The target is a bacterial CENP-V/GFA domain-containing protein.

Target sequence: MGSARYEGSCHCGRVAYEVEVDLDKTITCNCSYCQRRGSVLAFSPAQAFTLLKGEEALTEYRFNTQKIQHLFCESCGIESFARASLPDGTPMVAINARCLSGVEPAELQPTLYDGRSR

Starting nanobody binder, numbered sequentially along its chain: QLQLVESGGGLVQAGGSLRLSCTASGFLDLVGWFRQGPGKEREFVASIFVNYRVTNYADSVKGRFTISRDNAKNTLYLQMNSLKSEDTAVYYCAALDLSNGSLDFEFDPNYYWGKGTRVTVSS

Here is the predicted structure of the unmutated complex.
């Protein structure tokens, strides 16, 4: 059981953040959107996330139920994180673990979530 | 299969206190309490992220209820103070395991649910 603090960013560096997240608990999703972007996702409450810069560079995309705020850098196109809420209103972040400094994606062991069947 | 067992419900006078417990058979990331009053839909009460110690409360219970956890006993508690008649409900323990894909922001999360414990607040 191990959350740790990481720094994350888009490719060009305009969007940067810090987050506490447990990388032993990651997923991939096979829905049509996730299939195309290839993210390895980890989740934290929004209180564990701090956007350091680049709020003005974020572009929002929503689809399906409109409940997930997908955020990507307008310059380089990378979605380094997304925002959502639990049904109880608790704000959450979905972290693209591929965007975290010092993280080797090949060493992550994600669980497959079958989003396509939903 | 994950099991959640609630206890501690009962009859209590308005203004009184009660402590609910929930014992889990497995390891969980987000745990909390929901309740369902007579003729009402199930509503959120309180939650805690185990690793982050982040808590959240429904506005109707803030300042009166306290959620806590004993990790060594894998037990979740809800301390309910200054009880009101509108707190009468069946209280359910609920949990999510973020590591197995139970979390889905597009649809309701796949919570594990306990069977509930009844709290009746008499005036």
């Amino acid at each position: 059981m191990g959350s740790a603090r990481y720094e994350g960013s888009c490719h060009c560096g305009r969007v940067a953040y810090e987050v506490e997240v447990d990388l032993d608990k990651t997923i991939t999703c096979n829905c049509s959107y996730c299939q195309r972007r290839g993210s390895v996702l980890a989740f934290s409450p929004a209180q564990a996330f701090t956007l350091l810069k680049g709020e003005e560079a974020l572009t929002e995309y929503r689809f399906n139920t409109q409940k997930i705020q997908h955020l990507f850098c307008e310059s380089c196109g990378i979605e380094s994180f997304a925002r959502a809420s639990l049904p109880d209103g608790t704000p959450m972040v979905a972290i693209n673990a591929r965007c975290l400094s010092g993280v080797e994606p090949a060493e992550l062991q994600p669980t497959l979530y079958d989003g396509r069947s939903r | 299969q994950l099991q959640l067992v609630e206890s501690g419900g009962g009859l209590v006078q308005a203004g009184g206190s009660l402590r609910l417990s929930c014992t889990a058979s497995g390891f969980l990331d987000l745990v909390g309490w929901f309740r369902q009053g007579p003729g009402k839909e199930r509503e959120f009460v309180a939650s805690i992220f185990v690793n982050y110690r982040v808590t959240n409360y429904a506005d109707s219970v803030k300042g009166r209820f306290t959620i806590s956890r004993d990790n060594a006993k894998n037990t979740l508690y809800l301390q309910m103070n200054s009880l009101k008649s509108e707190d009468t409900a069946v209280y359910y323990c609920a949990a999510l395991d973020l590591s197995n894909g139970s979390l889905d922001f597009e649809f309701d999360p796949n919570y594990y649910w306990g069977k509930g414990t009844r709290v009746t607040v008499s005036s």

All structures, and all gains, losses and neutral effects, are computed estimates rather than measurements.

Trial 1. Is the binder with L98->Y, E106->H and F107->R predicted to bind more tightly than the reference, the best design so far and initially the starting sequence?

Result: No, predicted binding is essentially unchanged, and the reference stays. All three substitutions lie in CDR3. H106 keeps glutamate's hydrogen bonding to target T65 but not to N64, while Y98 reaches target M92. R107 replaces a ring resting against target R118 with a like charge. Gains and costs may cancel, or each may be small.

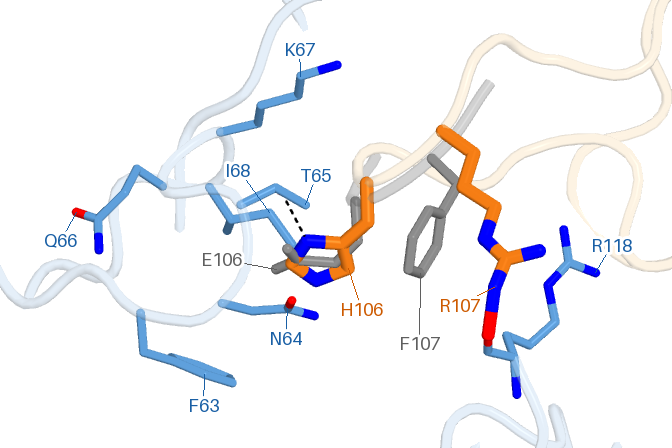
E106->H and F107->R near target N64, T65 and R118, with old side chains gray, new ones orange and target residues blue. These views use one predicted model apiece and draw its polar contacts as dashes; only those that persist from model to model count as bonds in the text.

Trial 2. Is N51->S bad news for predicted binding?

Result: No, it is neutral, and is not kept. In CDR2, asparagine lies against target M1, whereas the shorter serine finds no steady partner. That contact at the chain's end appears dispensable.

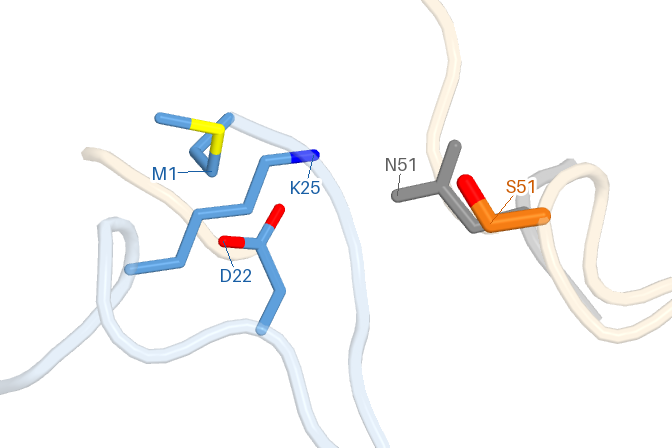
N51->S near target M1, D22 and K25.

Trial 3. If the E106->D variant were made, would it be expected to lose grip on the target?

Result: No, its predicted grip tightens, and it becomes the reference. Aspartate keeps hydrogen bonds to the target loop residues N64 and T65, while giving up the T65 backbone bond and contact with I68. A shorter, less flexible acid may be cheaper to hold in place, though the contacts alone do not explain the gain.

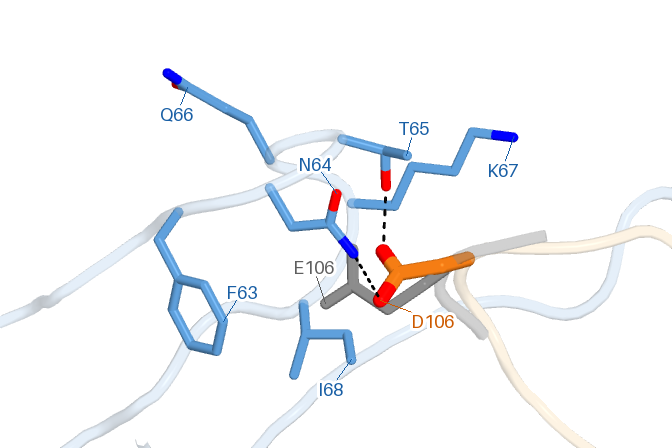
E106->D near target N64, T65 and I68.

Trial 4. Relative to the reference, would D29->I, F49->M and D106->Y be expected to raise or lower binding?

Result: Lower it greatly, most likely, so the reference stands. The binder cannot be placed reliably, leaving only the old contacts as clues. The substitutions remove CDR1's salt bridge to target K25, CDR2's ring against target P45, T90 and M92, and the acid bonded to target N64 and T65. Any could contribute.

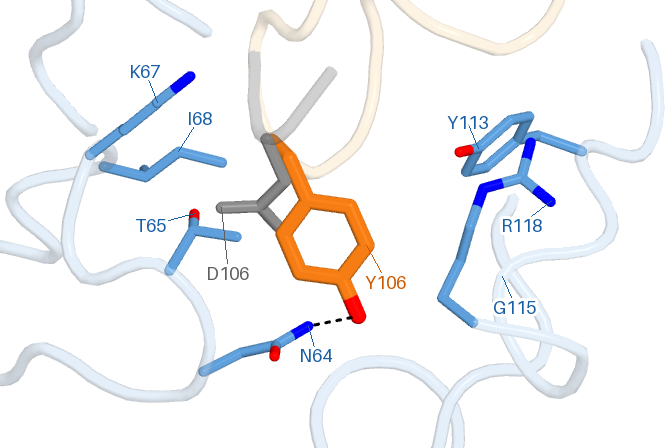
D106->Y near target N64, T65 and Y113.

Trial 5. Is the variant with D29->Y, L98->Q and F105->S predicted to bind more tightly than the reference?

Result: No; predicted binding is far weaker, the binder's placement is uncertain, and the variant is dropped. Binder F105 nestles among target F43, I68, A84, S85 and M92, a largely nonpolar patch that serine is probably too small and polar to fill. However, the salt bridge to target K25 also goes, as does a leucine grazing target F43.

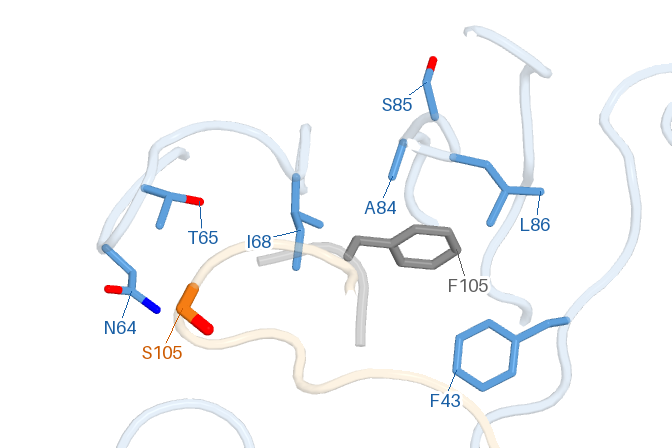
F105->S near target F43, I68 and A84, with the variant laid onto the earlier pose.

Trial 6. Do F49->P, V54->T and G101->R spell trouble for binding?

Result: Yes, predicted binding suffers badly, and none is kept. No trustworthy complex emerges. Binder F49 and V54 both cover target P45; proline removes the aromatic surface and may distort the backbone, while threonine adds polarity. Arginine adds bulk where glycine skims target Y113. These effects cannot be separated.

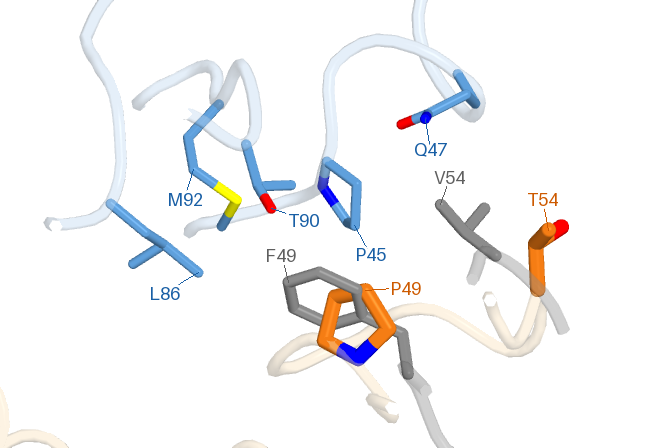
F49->P and V54->T near target P45, Q47 and M92.

Trial 7. Would a binder with D29->Y, Y52->I and D106->S be expected to lose grip?

Result: Yes, its modelled grip loosens sharply, with no dependable pose, and the reference stays. Binder Y52 spans target S3, E20, S44, P45 and A48 and hydrogen bonds to S44. Isoleucine has neither that reach nor a hydroxyl, which may matter, although the acids at binder positions 29 and 106 disappear too.

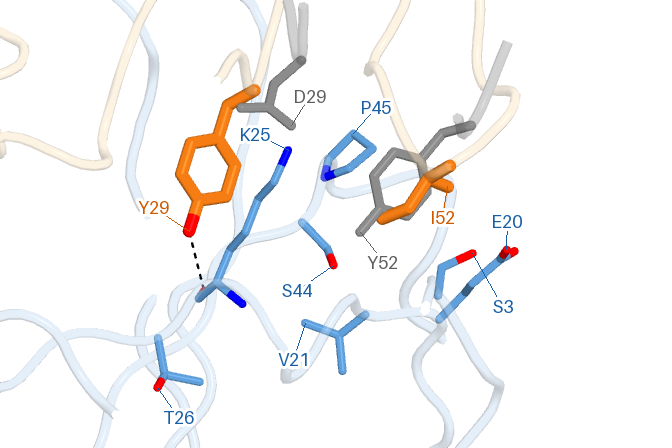
Y52->I and D29->Y near target E20, K25, S44 and P45.

Trial 8. Would F49->V, Y52->R and D106->F be expected to raise or lower binding?

Result: Lower it by a wide margin, most likely, so they are discarded. The new arrangement is unresolved. The CDR2 rings around target P45 give way to a small branched side chain and a flexible charged one, and phenylalanine cannot reproduce aspartate's hydrogen bonds to target N64 and T65. Each is a plausible cost.

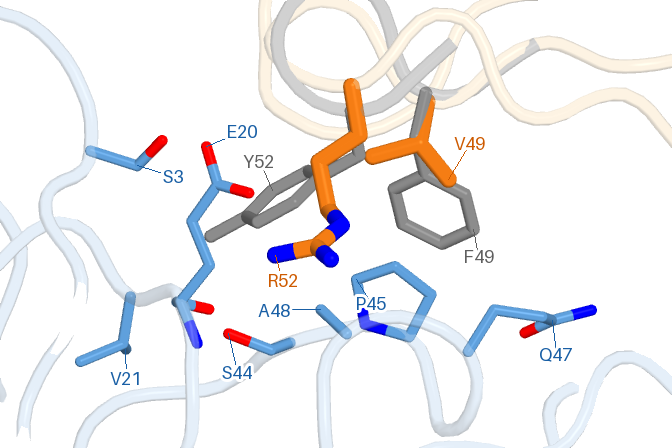
Y52->R and F49->V near target S44 and P45, with the variant laid onto the earlier pose.

Trial 9. With V54->T, L103->F and F105->Y, is the binder predicted to hold more tightly?

Result: No; predicted binding is much weaker, and the reference is retained. T54 keeps valine's contacts, and F103 adds target L86 to its contact with F43. But the pose shifts, and Y105 leaves the patch around target I68 and A84 for C34, L41 and Y113. Binder D106 also loses its hydrogen bond to target T65. The enlarged CDR3 side chains may not fit the old arrangement together.

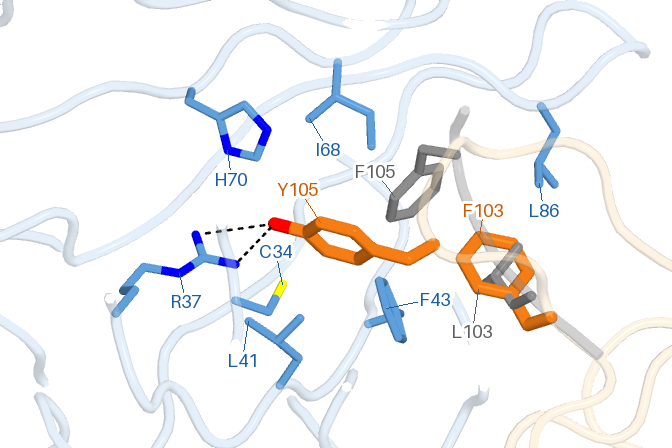
F105->Y and L103->F near target C34, L41, F43 and L86, with the old binder laid onto the new pose.

Trial 10. Are S99->N, D104->Q and F107->S bad news for binding?

Result: Yes, predicted binding suffers, and they are left behind. N99 hydrogen bonds to the backbone of target K25, where serine's backbone bonded to target T111. Q104 trades target Y113 for R118, and S107 gives up the ring contact with R118, only brushing target P87. Binder D106 also lets go of target N64. The new bonds apparently do not repay these losses.

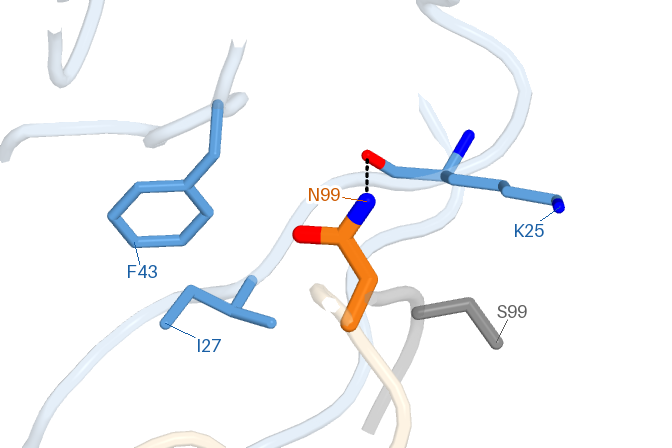
S99->N near target K25, I27 and F43.

Trial 11. If D104->Y were made alone, would the binder be expected to lose grip?

Result: Yes, its predicted grip loosens, so the reference keeps D104. Tyrosine finds nonpolar partners in target L41 and F43 but forfeits aspartate's hydrogen bond to target Y113. Hydrogen bonds elsewhere rearrange, with those to target T90 and T111 lost and others to S3 and D22 gained. In this setting, the ring seems to disturb more than it adds.

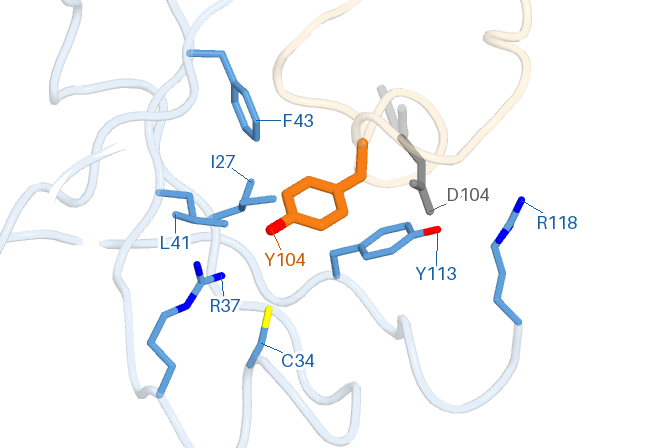
D104->Y near target L41, F43 and Y113.

Trial 12. Relative to the reference, would F105->Y, D106->Y and F107->L be expected to raise or lower binding?

Result: Lower it steeply, most likely, and the reference holds. The pose shifts, taking Y105 from the nonpolar patch to target C29. Y106 loses the hydrogen bonds to target N64 and T65, and L107 meets target K67 instead of R118. CDR3 seems to surrender its anchors for little in return.

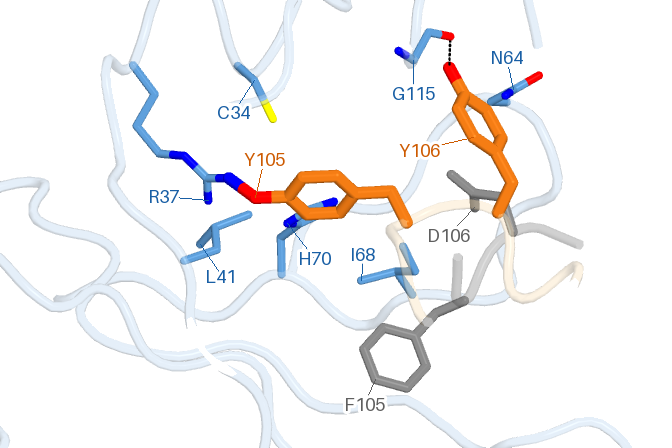
F105->Y and D106->Y near target C34, N64 and I68, with the old binder laid onto the new pose.

Trial 13. Is the variant with F49->W, D104->Y and F105->W predicted to bind more tightly than the reference?

Result: Yes, predicted binding is tighter, and this becomes the reference. W49 keeps target P45 and M92, leaves T90, and adds F43, S44 and L86. In a shifted pose, Y104 takes over much of binder F105's former patch, touching target F43, I68, A84 and A94, while W105 settles among target I27, C29, C34, L41, F43 and Y113.

Broader nonpolar coverage plausibly outweighs the lost hydrogen bonds to target Y113 and N64. Since D104->Y alone is unfavorable, its effect appears to depend on the accompanying substitutions.

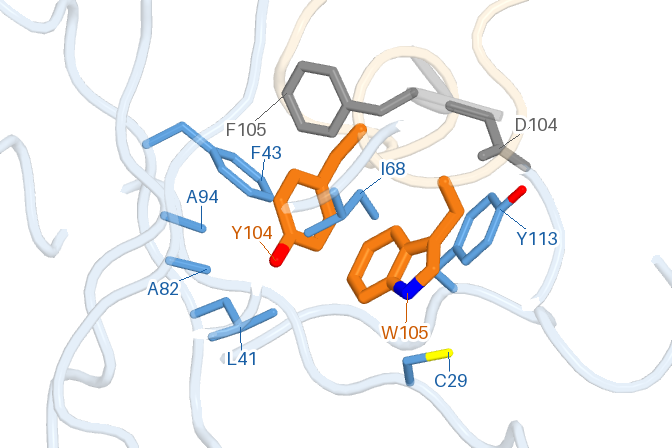
F105->W and D104->Y near target L41, F43, I68 and Y113, with the old binder laid onto the new pose.

Trial 14. Do L30->V, N100->K and W105->Y spell trouble for binding?

Result: No, predicted binding rises, and all three enter the reference. V30 keeps leucine's contact with target L86, and K100, like asparagine, only grazes the target. The pose shifts again: Y105 leaves tryptophan's site for target C31 and N64, while binder L103 now covers target F43, I68, M92 and A94. Binder N51 and N56 gain hydrogen bonds to target D22 and Q47 respectively, as others to D88 and T90 go.

The gain may come from this overall reseating. Tyrosine at 105 also appears in trials 9 and 12, so it is no advantage in every setting.

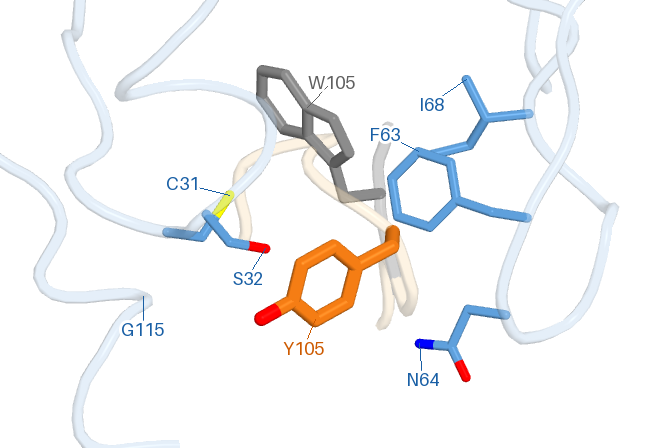
W105->Y near target C31 and N64, with the old binder laid onto the new pose.

Trial 15. Would a binder with L98->F, K100->R and S102->G be expected to lose grip?

Result: Yes, its modelled grip loosens, and the reference stays. F98 extends from target F43 to L86 and M92, but binder L96 loses L86, suggesting competition for that surface. R100 remains peripheral. G102 gives up serine's close contact with target Y113 and may make the loop floppier.

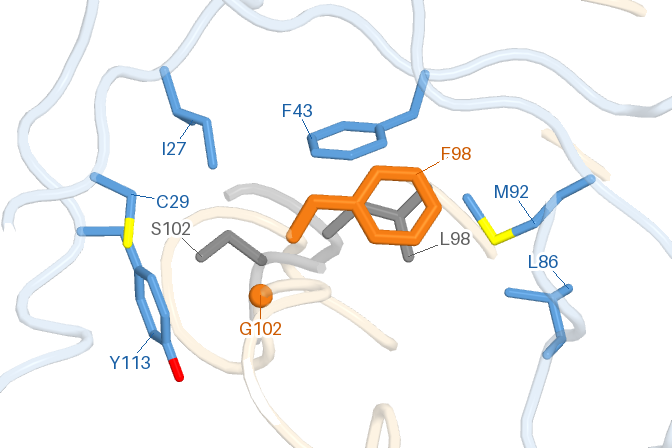
L98->F and S102->G near target F43, L86, M92 and Y113.

Trial 16. Would L98->S, S99->A and D106->R be expected to raise or lower binding?

Result: Neither; predicted binding is about level, and they are not adopted. S98 and R106 retain only glancing contact with target F43 and T65 respectively. As the pose shifts, A99's backbone bonds to target T111, and hydrogen bonds to target D88 and T90 replace those to D22 and Q47. The acid at 106 seems less important by now, having already lost its hydrogen bonds.

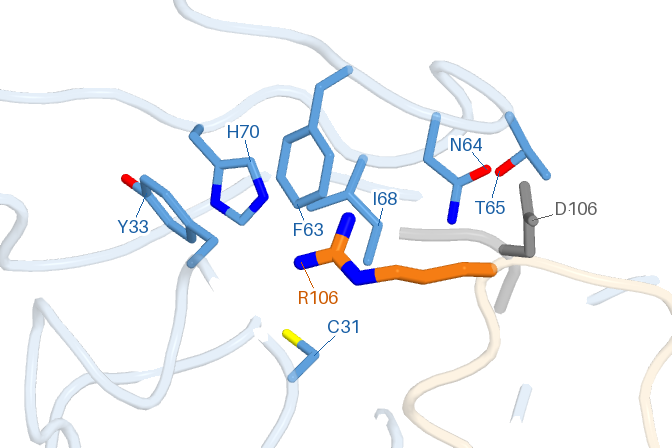
D106->R near target N64, T65 and I68.

Trial 17. With D29->E, N56->Q and Y105->V, is the binder predicted to hold more tightly?

Result: No, predicted binding hardly moves, and the reference stands. E29 loses the salt bridge to target K25, Q56 bonds to the backbone of target G89 instead of to Q47, and V105 leaves target C31 and N64. Either those contacts matter little or others compensate, such as binder S47's new hydrogen bond to target D88.

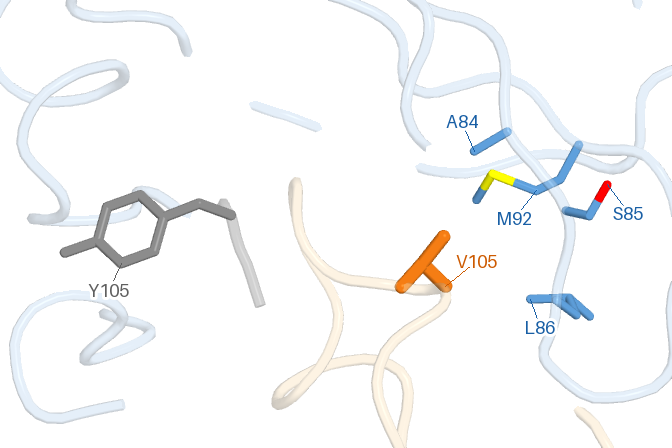
Y105->V with target A84, S85, L86 and M92, with the old binder laid onto the new pose.

Trial 18. In the present reference, is N51->S bad news for predicted binding?

Result: No, it is neutral again, and N51 stays. Serine loses hydrogen bonds to target S3 and D22, while binder S47 and N56 form others around target D88 and T90. These exposed polar contacts appear interchangeable.

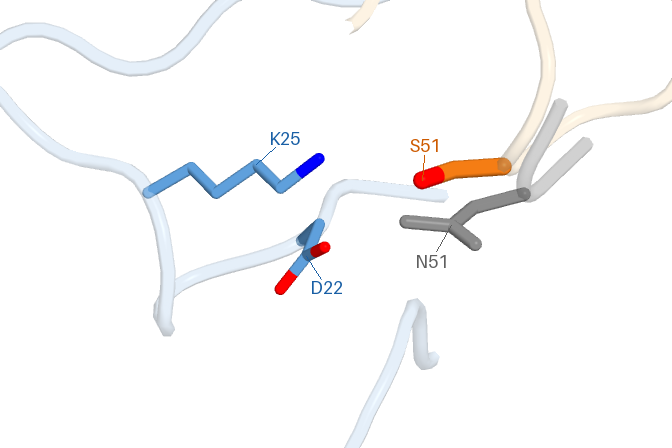
N51->S near target D22 and K25.

The best design overall comes from trial 14 and is predicted to bind far better than the start, with a confidently modelled interface. It carries L30->V, F49->W, N100->K, D104->Y, F105->Y and E106->D.

Final sequence: QLQLVESGGGLVQAGGSLRLSCTASGFLDVVGWFRQGPGKEREFVASIWVNYRVTNYADSVKGRFTISRDNAKNTLYLQMNSLKSEDTAVYYCAALDLSKGSLYYDFDPNYYWGKGTRVTVSS

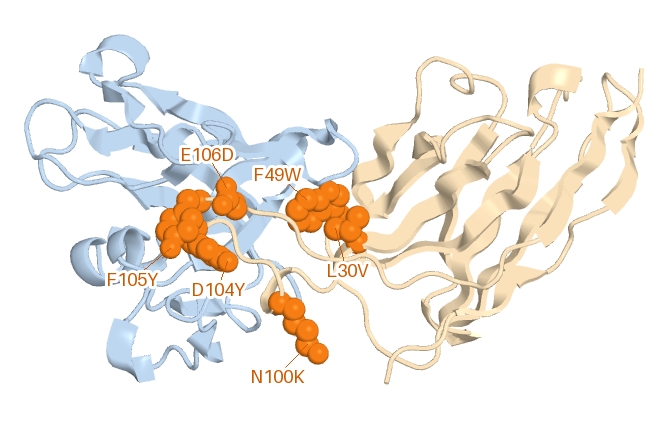
The final complex, with the target pale blue, the binder pale orange and side chains that differ from the start as orange spheres.

The predictions favor a binder that covers the target's nonpolar surface around F43, P45, I68, L86 and M92. In CDR2, that means a large aromatic at 49 and tyrosine at 52, which combines ring contact with hydrogen bonds to target S44 and nearby backbone. In CDR3, leucines at 96, 98 and 103 and phenylalanine at 107 supply nonpolar contact, with tyrosines at 104 and 105 beside target C31. Positions 104 and 105 are best judged together with their neighbors, since changing them can reseat the binder. A short acid at 106 is favored while it bonds to target N64 and T65; in the final setting, positions 29, 51, 56, 98, 105 and 106 tolerate some change.

The predictions disfavor combinations that strip the rings from 49 or 52, or that remove CDR3's anchoring contacts without replacing them. Extra bulk is favored only when the rest of the interface can accommodate it.